The starting design was a 117-residue nanobody (VHH) directed at the bacterial HTH-type transcriptional regulator AdhR. All structures and effects on binding described here came from computation, not measurement.

Target sequence: MNYSISQFAQLTGFTIYTLRYYEKEGILKSSRQANNHRYYSEDDIEWVKFITRLKETGMPLKKIKEYAALRNIGTSTSFERMNLLTEHYANLEKQILSLNEHLSNLKLKIQHYQEQLKMNTN

Starting binder sequence: QLQLVESGGGLVQAGGSLRLSCTASGSVSSMGWFRQGPGKEREFVAGISWSSGNFYYVDSVKGRFTISRDNAKNTLYLQMNSLKSEDTAVYYCAALTRYGGYAERHWGKGTRVTVSS

A model of the two together, with the target as the first chain:
Amino acid sequence: MNYSISQFAQLTGFTIYTLRYYEKEGILKSSRQANNHRYYSEDDIEWVKFITRLKETGMPLKKIKEYAALRNIGTSTSFERMNLLTEHYANLEKQILSLNEHLSNLKLKIQHYQEQLKMNTN
Amino acid sequence: QLQLVESGGGLVQAGGSLRLSCTASGSVSSMGWFRQGPGKEREFVAGISWSSGNFYYVDSVKGRFTISRDNAKNTLYLQMNSLKSEDTAVYYCAALTRYGGYAERHWGKGTRVTVSS
């Protein structure tokens, strides 16, 4: 199934400007029809879904571009791509631990104010 | 241009050992070993990240092969123990370089390993 840039934007949730920016930066490749219009495949949808997940979990754009450049070289870079994801996983795990600590501290602060309201103190 | 100089290949009896070496002439982000057996495609064997030291082996060599590096000599090693006839291949050193937004795969000339039964 092939998609126009507008259909692809709707399916992926990206704006057309973002898709063109990603194409310029080498993150996304599009094919051209005989009329010189861009089209995208189902495989491009899966690729963009993967990139979106990386972006939403905090991978910097610079690292996403590195991953894409490695992917474009071919299967010889699978080890290097795995290493980028391993680093991202470790960073995300660290963020989860930090967020859990912040959540606990926030709960204690809320409890403090609940106690103050009970005592009617300012 | 980045130069990769391999050594250590040869003829060895099944069950024997060999140690491969590969020296890089400049900075690399990762290095590893691939091999190509008779009538087969080139396949990944083991790799190591130059900065972090993270490594990985394909299942067929786990427990028998050890990848290591010497940062001072800019040299990659592959210690191959308990060699089997199916390990017979040309072994290629591979390096990845990065410049700005570019990445480039570099290959050595290869060193032949023959395991006789």

Residues are numbered sequentially along each chain, not by an antibody scheme. The binder sat against a mostly helical surface that included a short loop. Its Ser30 hydrogen-bonded to target Glu80, while its Arg105 formed a salt bridge with the same glutamate and a hydrogen bond to the backbone of target Ser76, in the loop. Binder Phe34 and Trp107 also rested against that serine. Binder Phe44 and Tyr56 lay against target Phe79, with the tyrosine extending to target Met82. Binder Leu96 contacted target Leu70 and Glu80, and binder Arg98 formed a salt bridge with target Glu66.

## Design 1: S49M

Compared with the starting design, S49M produced tighter predicted binding. Binder Ser49 had only grazed target Phe79 and Asn83, whereas methionine packed against both and against Glu80. Binder Asn54 also gained a hydrogen bond to target Asn83, and binder Arg98 gained packing against target Glu66. The longer, flexible side chain probably filled space that serine had left open. This design became the running best.

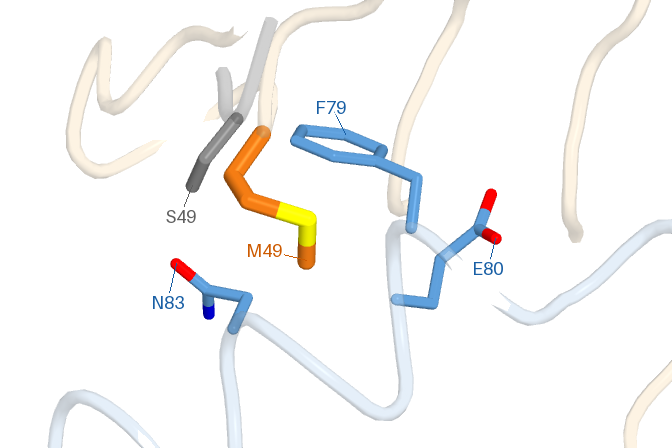
S49M beside target Phe79, Glu80 and Asn83, with the old side chain in gray, the new one in orange and target residues in blue. These views use one predicted model apiece and draw its polar contacts as dashes; some don't hold up in repeat predictions, and the text doesn't count them.

## Design 2: R105K

Following R105K, the target was predicted to be bound far more weakly than by the running best. Binder Arg105 had linked target Ser76 and Glu80, but the variant could not be placed reliably, leaving its contacts unknown. Lysine keeps the charge with less reach and fewer hydrogen-bond donors, which may have mattered in this particular background. The edit was dropped.

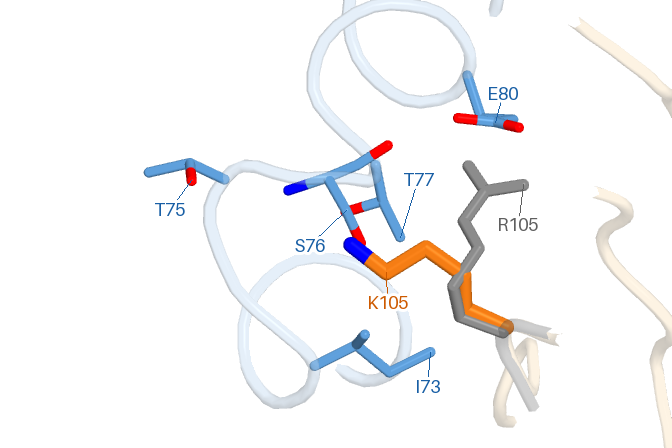
R105K laid onto the earlier design's pose, near target Ile73, Ser76, Thr77 and Glu80.

## Design 3: R98F

R98F was predicted to give a better binder. In the running best, binder Arg98 lay against target Glu66; phenylalanine kept that contact and added target Ala69. This stretch of helix appeared to suit a nonpolar ring, which can cover an alanine methyl group and the aliphatic part of a glutamate. The edit was carried forward alongside S49M.

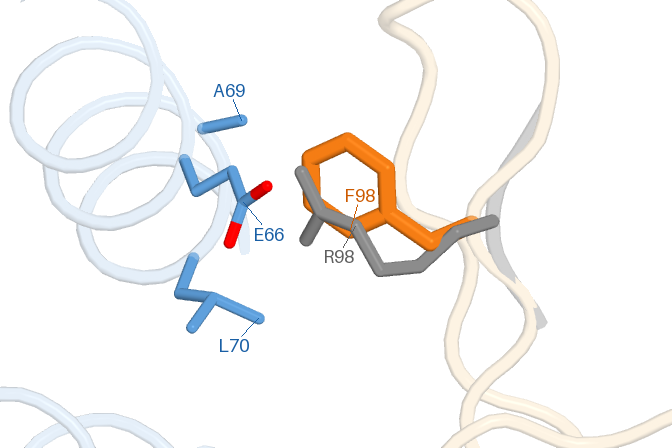
R98F with target Glu66, Ala69 and Leu70.

## Design 4: L96V + F98P

Variant L96V + F98P behaved in the modelling as a severely compromised binder. Binder Leu96 had contacted target Leu70 and Glu80, and binder Phe98 had covered target Glu66 and Ala69. No dependable arrangement emerged for the variant. Proline removes the aromatic ring and constrains the backbone, while valine shortens a neighboring side chain, but this design did not separate their effects. The pair was discarded.

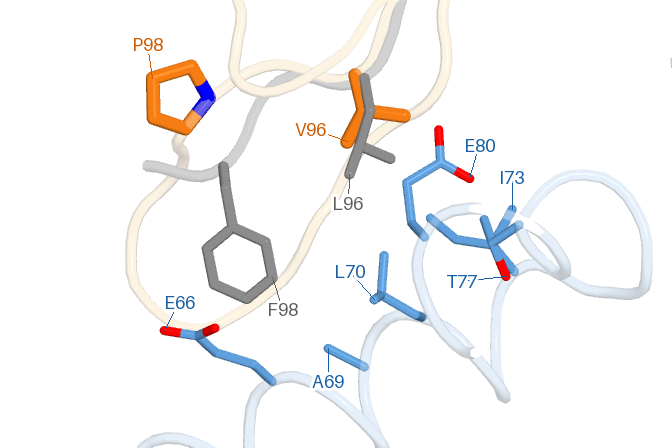
L96V + F98P superimposed on the earlier design's pose, near target Glu66, Ala69, Leu70 and Glu80.

## Design 5: M49K

Put simply, M49K was expected to make the binder stick less tightly. Binder Lys49 formed a salt bridge with target Glu87 but gave up methionine's packing against target Phe79, Glu80 and Asn83. The hydrogen bond from binder Asn54 to target Asn83 also disappeared. The new ion pair apparently did not repay those losses, and methionine was retained.

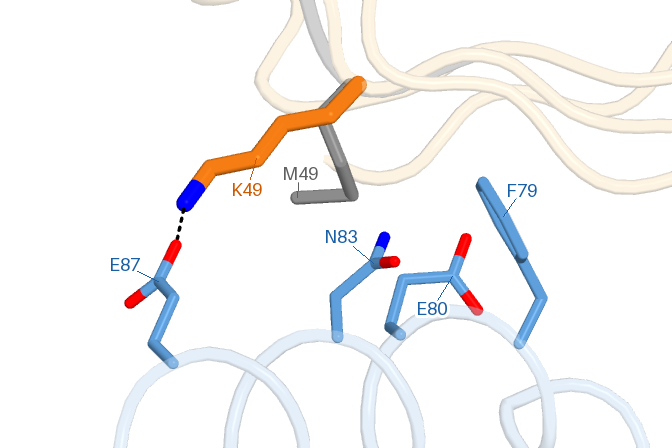
M49K with target Phe79, Glu80, Asn83 and Glu87.

## Design 6: S29Y + L96V

Introducing S29Y + L96V increased the binder's predicted affinity. Binder Ser29 had made no consistent contact, whereas tyrosine hydrogen-bonded to target Glu66 and lay against target Leu70 and Glu80. At binder position 96, valine kept the Glu80 contact but no longer reached Leu70. Binder Arg105 additionally packed against target Ile73.

The tyrosine may have taken over surface vacated by leucine while adding a polar anchor, although neither edit was tested alone. Both entered the running best.

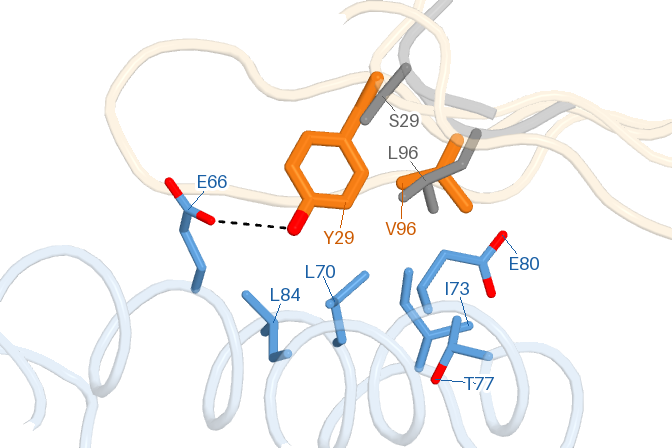
S29Y + L96V with target Glu66, Leu70, Ile73 and Glu80.

## Design 7: S30L

Relative to the running best, S30L produced much looser computed binding. Binder Ser30 had sat against target Glu80 and hydrogen-bonded to it, and the variant's position on the target could not be established. Leucine has no hydroxyl and is considerably larger, so it plausibly both removed the bond and crowded the carboxylate. Serine was kept.

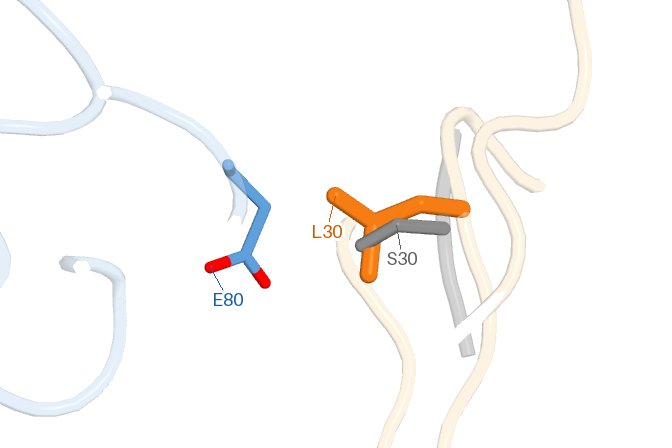
S30L beside target Glu80.

## Design 8: F55T

After F55T, the target was expected to be bound about as well as by the running best. Binder Phe55 had only brushed target Phe79, and threonine made no persistent contact. The ring therefore seemed to contribute little to the interface. The edit was not carried forward.

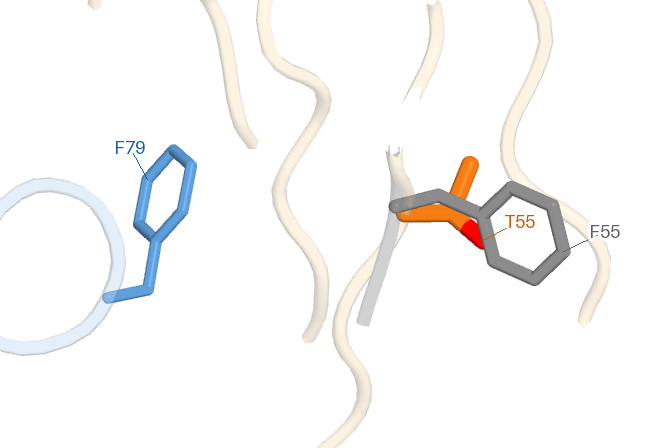
F55T with target Phe79.

## Design 9: Y56T + V96D

Y56T + V96D was predicted to give a far worse binder. At binder position 56, threonine kept tyrosine's contact with target Met82 but lost Phe79. Binder Asp96 touched target Leu70 and put a negative charge close to target Glu80, where valine had packed. Elsewhere, binder Met49 lost target Phe79 and binder Asn54 lost its hydrogen bond to target Asn83, although binder Arg105 gained packing against target Ser76.

Charge repulsion and poorer coverage of Phe79 were both plausible causes, and their shares could not be separated. Neither edit was kept.

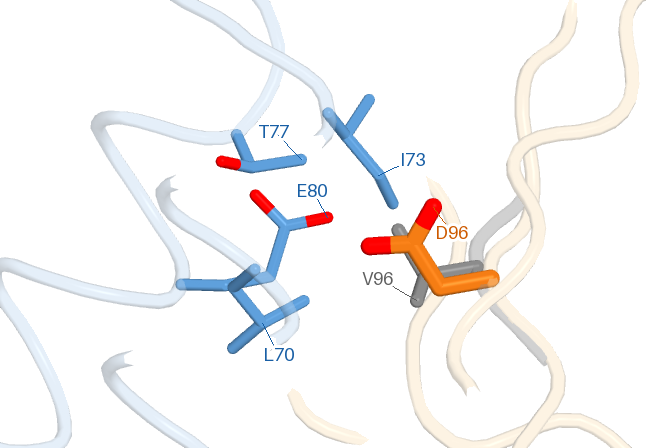
V96D with target Leu70, Ile73, Thr77 and Glu80.

## Design 10: G47S

Variant G47S was modelled as roughly equivalent to the running best. Serine packed against target Phe79, which binder Gly47 had scarcely reached. There appeared to be room for a small side chain, but the added contact brought no clear benefit, and glycine stayed.

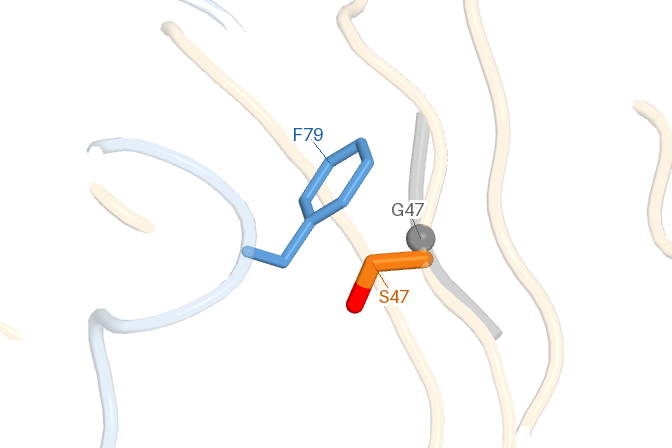
G47S beside target Phe79.

## Design 11: Y56M

With Y56M, the binder was predicted to stick much as before. Methionine contacted target Phe79 and Met82, just as binder Tyr56 had. This suggested that covering the nonpolar patch required neither an aromatic ring nor a hydroxyl. The running best was unchanged.

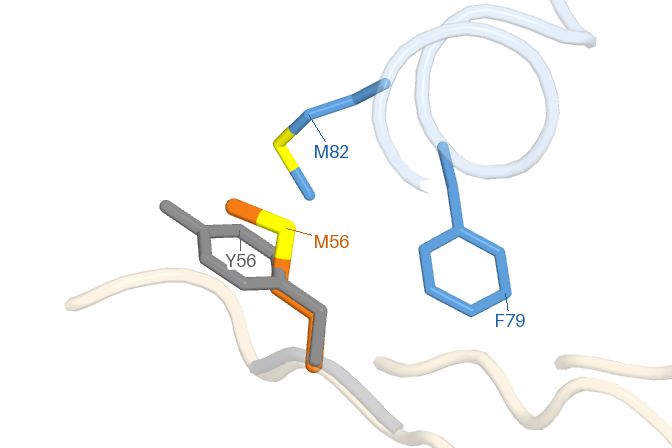
Y56M with target Phe79 and Met82.

## Design 12: M49L + A103F

Introducing M49L + A103F decreased the computed affinity. Binder Leu49 held on to target Phe79 and Asn83 but lost methionine's contact with Glu80. Binder Ala103 had rested against target Ala69 and Ile73, whereas phenylalanine met Glu66, Ala69 and Leu70. Meanwhile, binder Tyr29 lost its hydrogen bond to target Glu66 and its contact with Leu70, and binder Phe98 also lost Glu66.

The new ring may have competed with its neighbors for surface they already covered, though the leucine could also have contributed. Both edits were dropped.

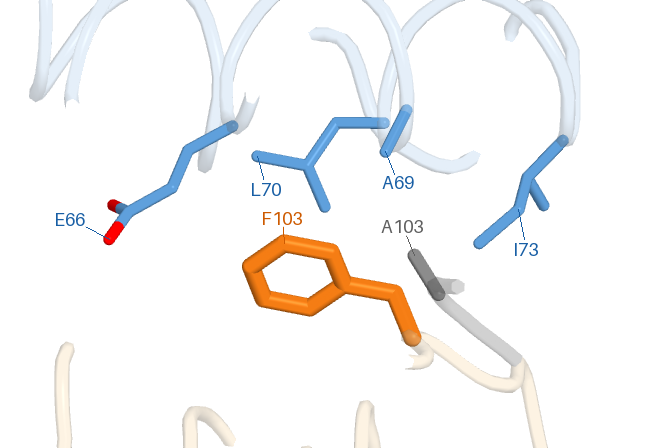
A103F with target Glu66, Ala69, Leu70 and Ile73.

## Design 13: M49W

Compared with the running best, M49W produced looser predicted binding. Tryptophan retained contact with target Glu80 and Asn83 but not Phe79. The large, rigid indole probably could not follow this surface as the flexible chain of binder Met49 had. Methionine remained in place.

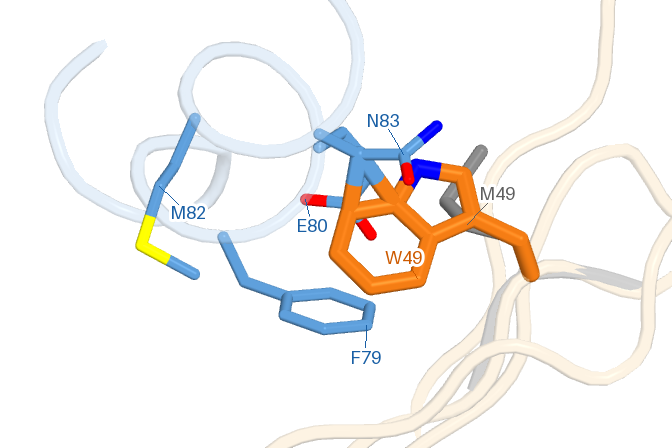
M49W with target Phe79, Glu80, Met82 and Asn83.

## Design 14: G47F

Following G47F, the target was expected to be bound less well than by the running best. Where binder Gly47 had hardly met target Phe79, the new ring packed against both Phe79 and Asn83. However, binder Met49 and Tyr56 lost their own contacts with Phe79, and binder Trp107 lost target Ser76. Since serine had been tolerated here, excess bulk was the likely cause. The edit was not retained.

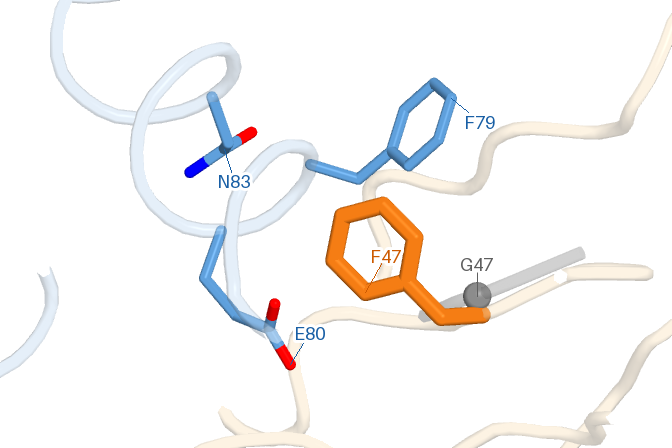
G47F with target Phe79, Glu80 and Asn83.

## Design 15: I48L

I48L was computed to be an essentially neutral change. Binder residue 48 made only glancing contact with target Phe79 as either isoleucine or leucine, so moving the side chain's branch point probably mattered little to the interface. The running best kept isoleucine.

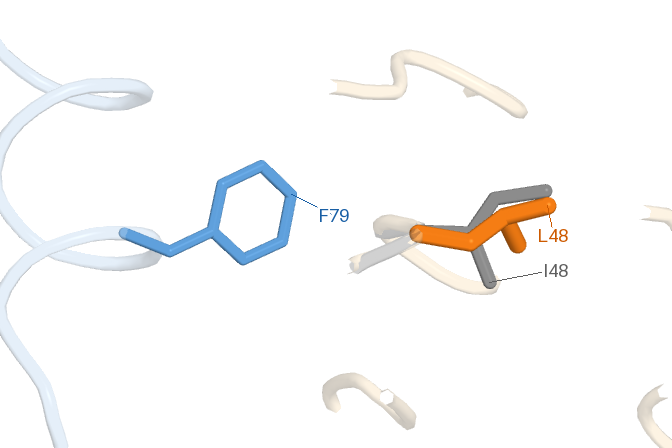
I48L near target Phe79.

## Design 16: I48V

Variant I48V behaved in the predictions much like the running best. Valine, like binder Ile48, remained at the fringe of target Phe79. Binder Ser30 gained contact with that phenylalanine, and binder Tyr56 gained packing and a hydrogen bond with target Asn83, while binder Val96 lost target Glu80. These shifts may have been minor or may have offset one another. The edit was not adopted.

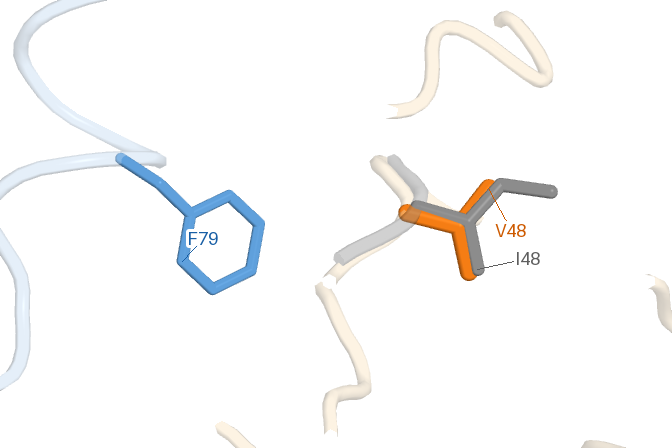
I48V near target Phe79.

## Design 17: Y56N + R105K

Introducing Y56N + R105K left the predicted affinity about unchanged. Binder Asn56 preserved tyrosine's contacts with target Phe79 and Met82. Binder Lys105 kept the salt bridge with target Glu80, the contact with Ile73 and the hydrogen bond to the Ser76 backbone. It lost arginine's additional hydrogen bond to Ser76 but packed against that residue.

R105K alone had fared far worse in design 2. The edits accumulated since then, or the accompanying Y56N, may have made lysine acceptable, but the contacts did not settle why. The pair was not carried forward.

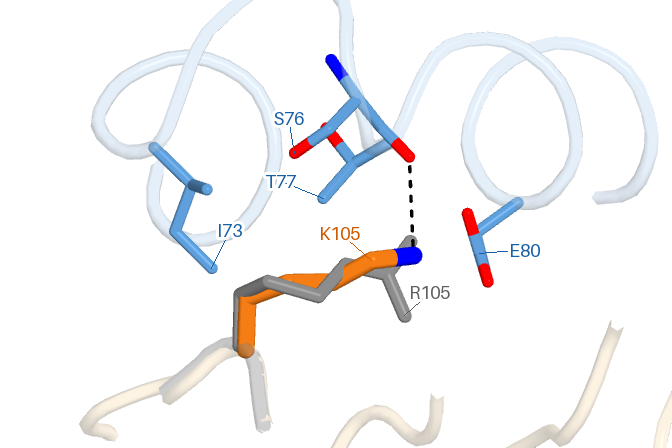
R105K with target Ile73, Ser76, Thr77 and Glu80.

## Overall best design

Design 6 was the best of the series, differing from the start by S29Y + S49M + L96V + R98F. It was predicted to bind far better than the starting design, with moderate confidence in the modelled interface.

Final binder sequence: QLQLVESGGGLVQAGGSLRLSCTASGSVYSMGWFRQGPGKEREFVAGIMWSSGNFYYVDSVKGRFTISRDNAKNTLYLQMNSLKSEDTAVYYCAAVTFYGGYAERHWGKGTRVTVSS

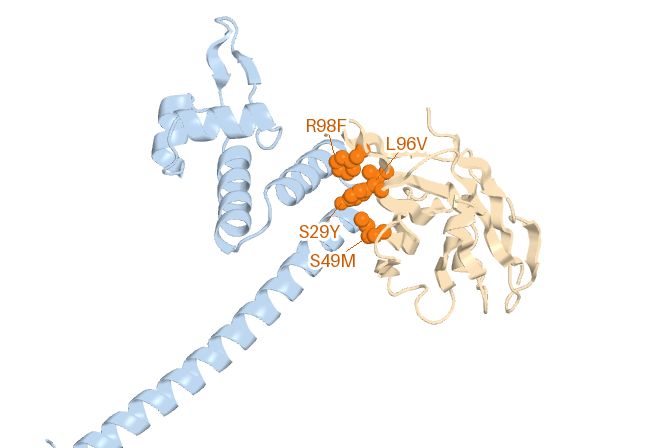
The whole final complex, with the target in pale blue, the binder in pale orange and the side chains that differ from the start as orange spheres.

## What the predictions favored

Around target Glu80 and the loop at Ser76, the predictions favored a small hydrogen-bond donor at binder position 30 and a positive charge at 105. Arginine was the safer choice there, since lysine was tolerated in only one of two settings. Binder Phe34 and Trp107 also supported the loop but were never varied.

At target Phe79, Met82 and Asn83, the preferred arrangement had flexible, uncharged methionine at binder position 49 and glycine or serine at 47. Binder position 56 accepted tyrosine, methionine or, alongside R105K, asparagine, each of which reached both Phe79 and Met82. Along target Glu66, Ala69 and Leu70, the predictions favored aromatic binder residues: Phe98, and Tyr29 paired with a compact Val96. Binder positions 48 and 55 were indifferent to the edits tried.

The predictions argued against nonpolar bulk at binder position 30, a large ring at 47, and lysine or tryptophan at 49. Aspartate at 96, threonine at 56, proline at 98, leucine at 49 and phenylalanine at 103 were also suspect, though each was seen only in a paired edit. Overall, they favored side chains that covered more of the target while leaving their neighbors' contacts intact.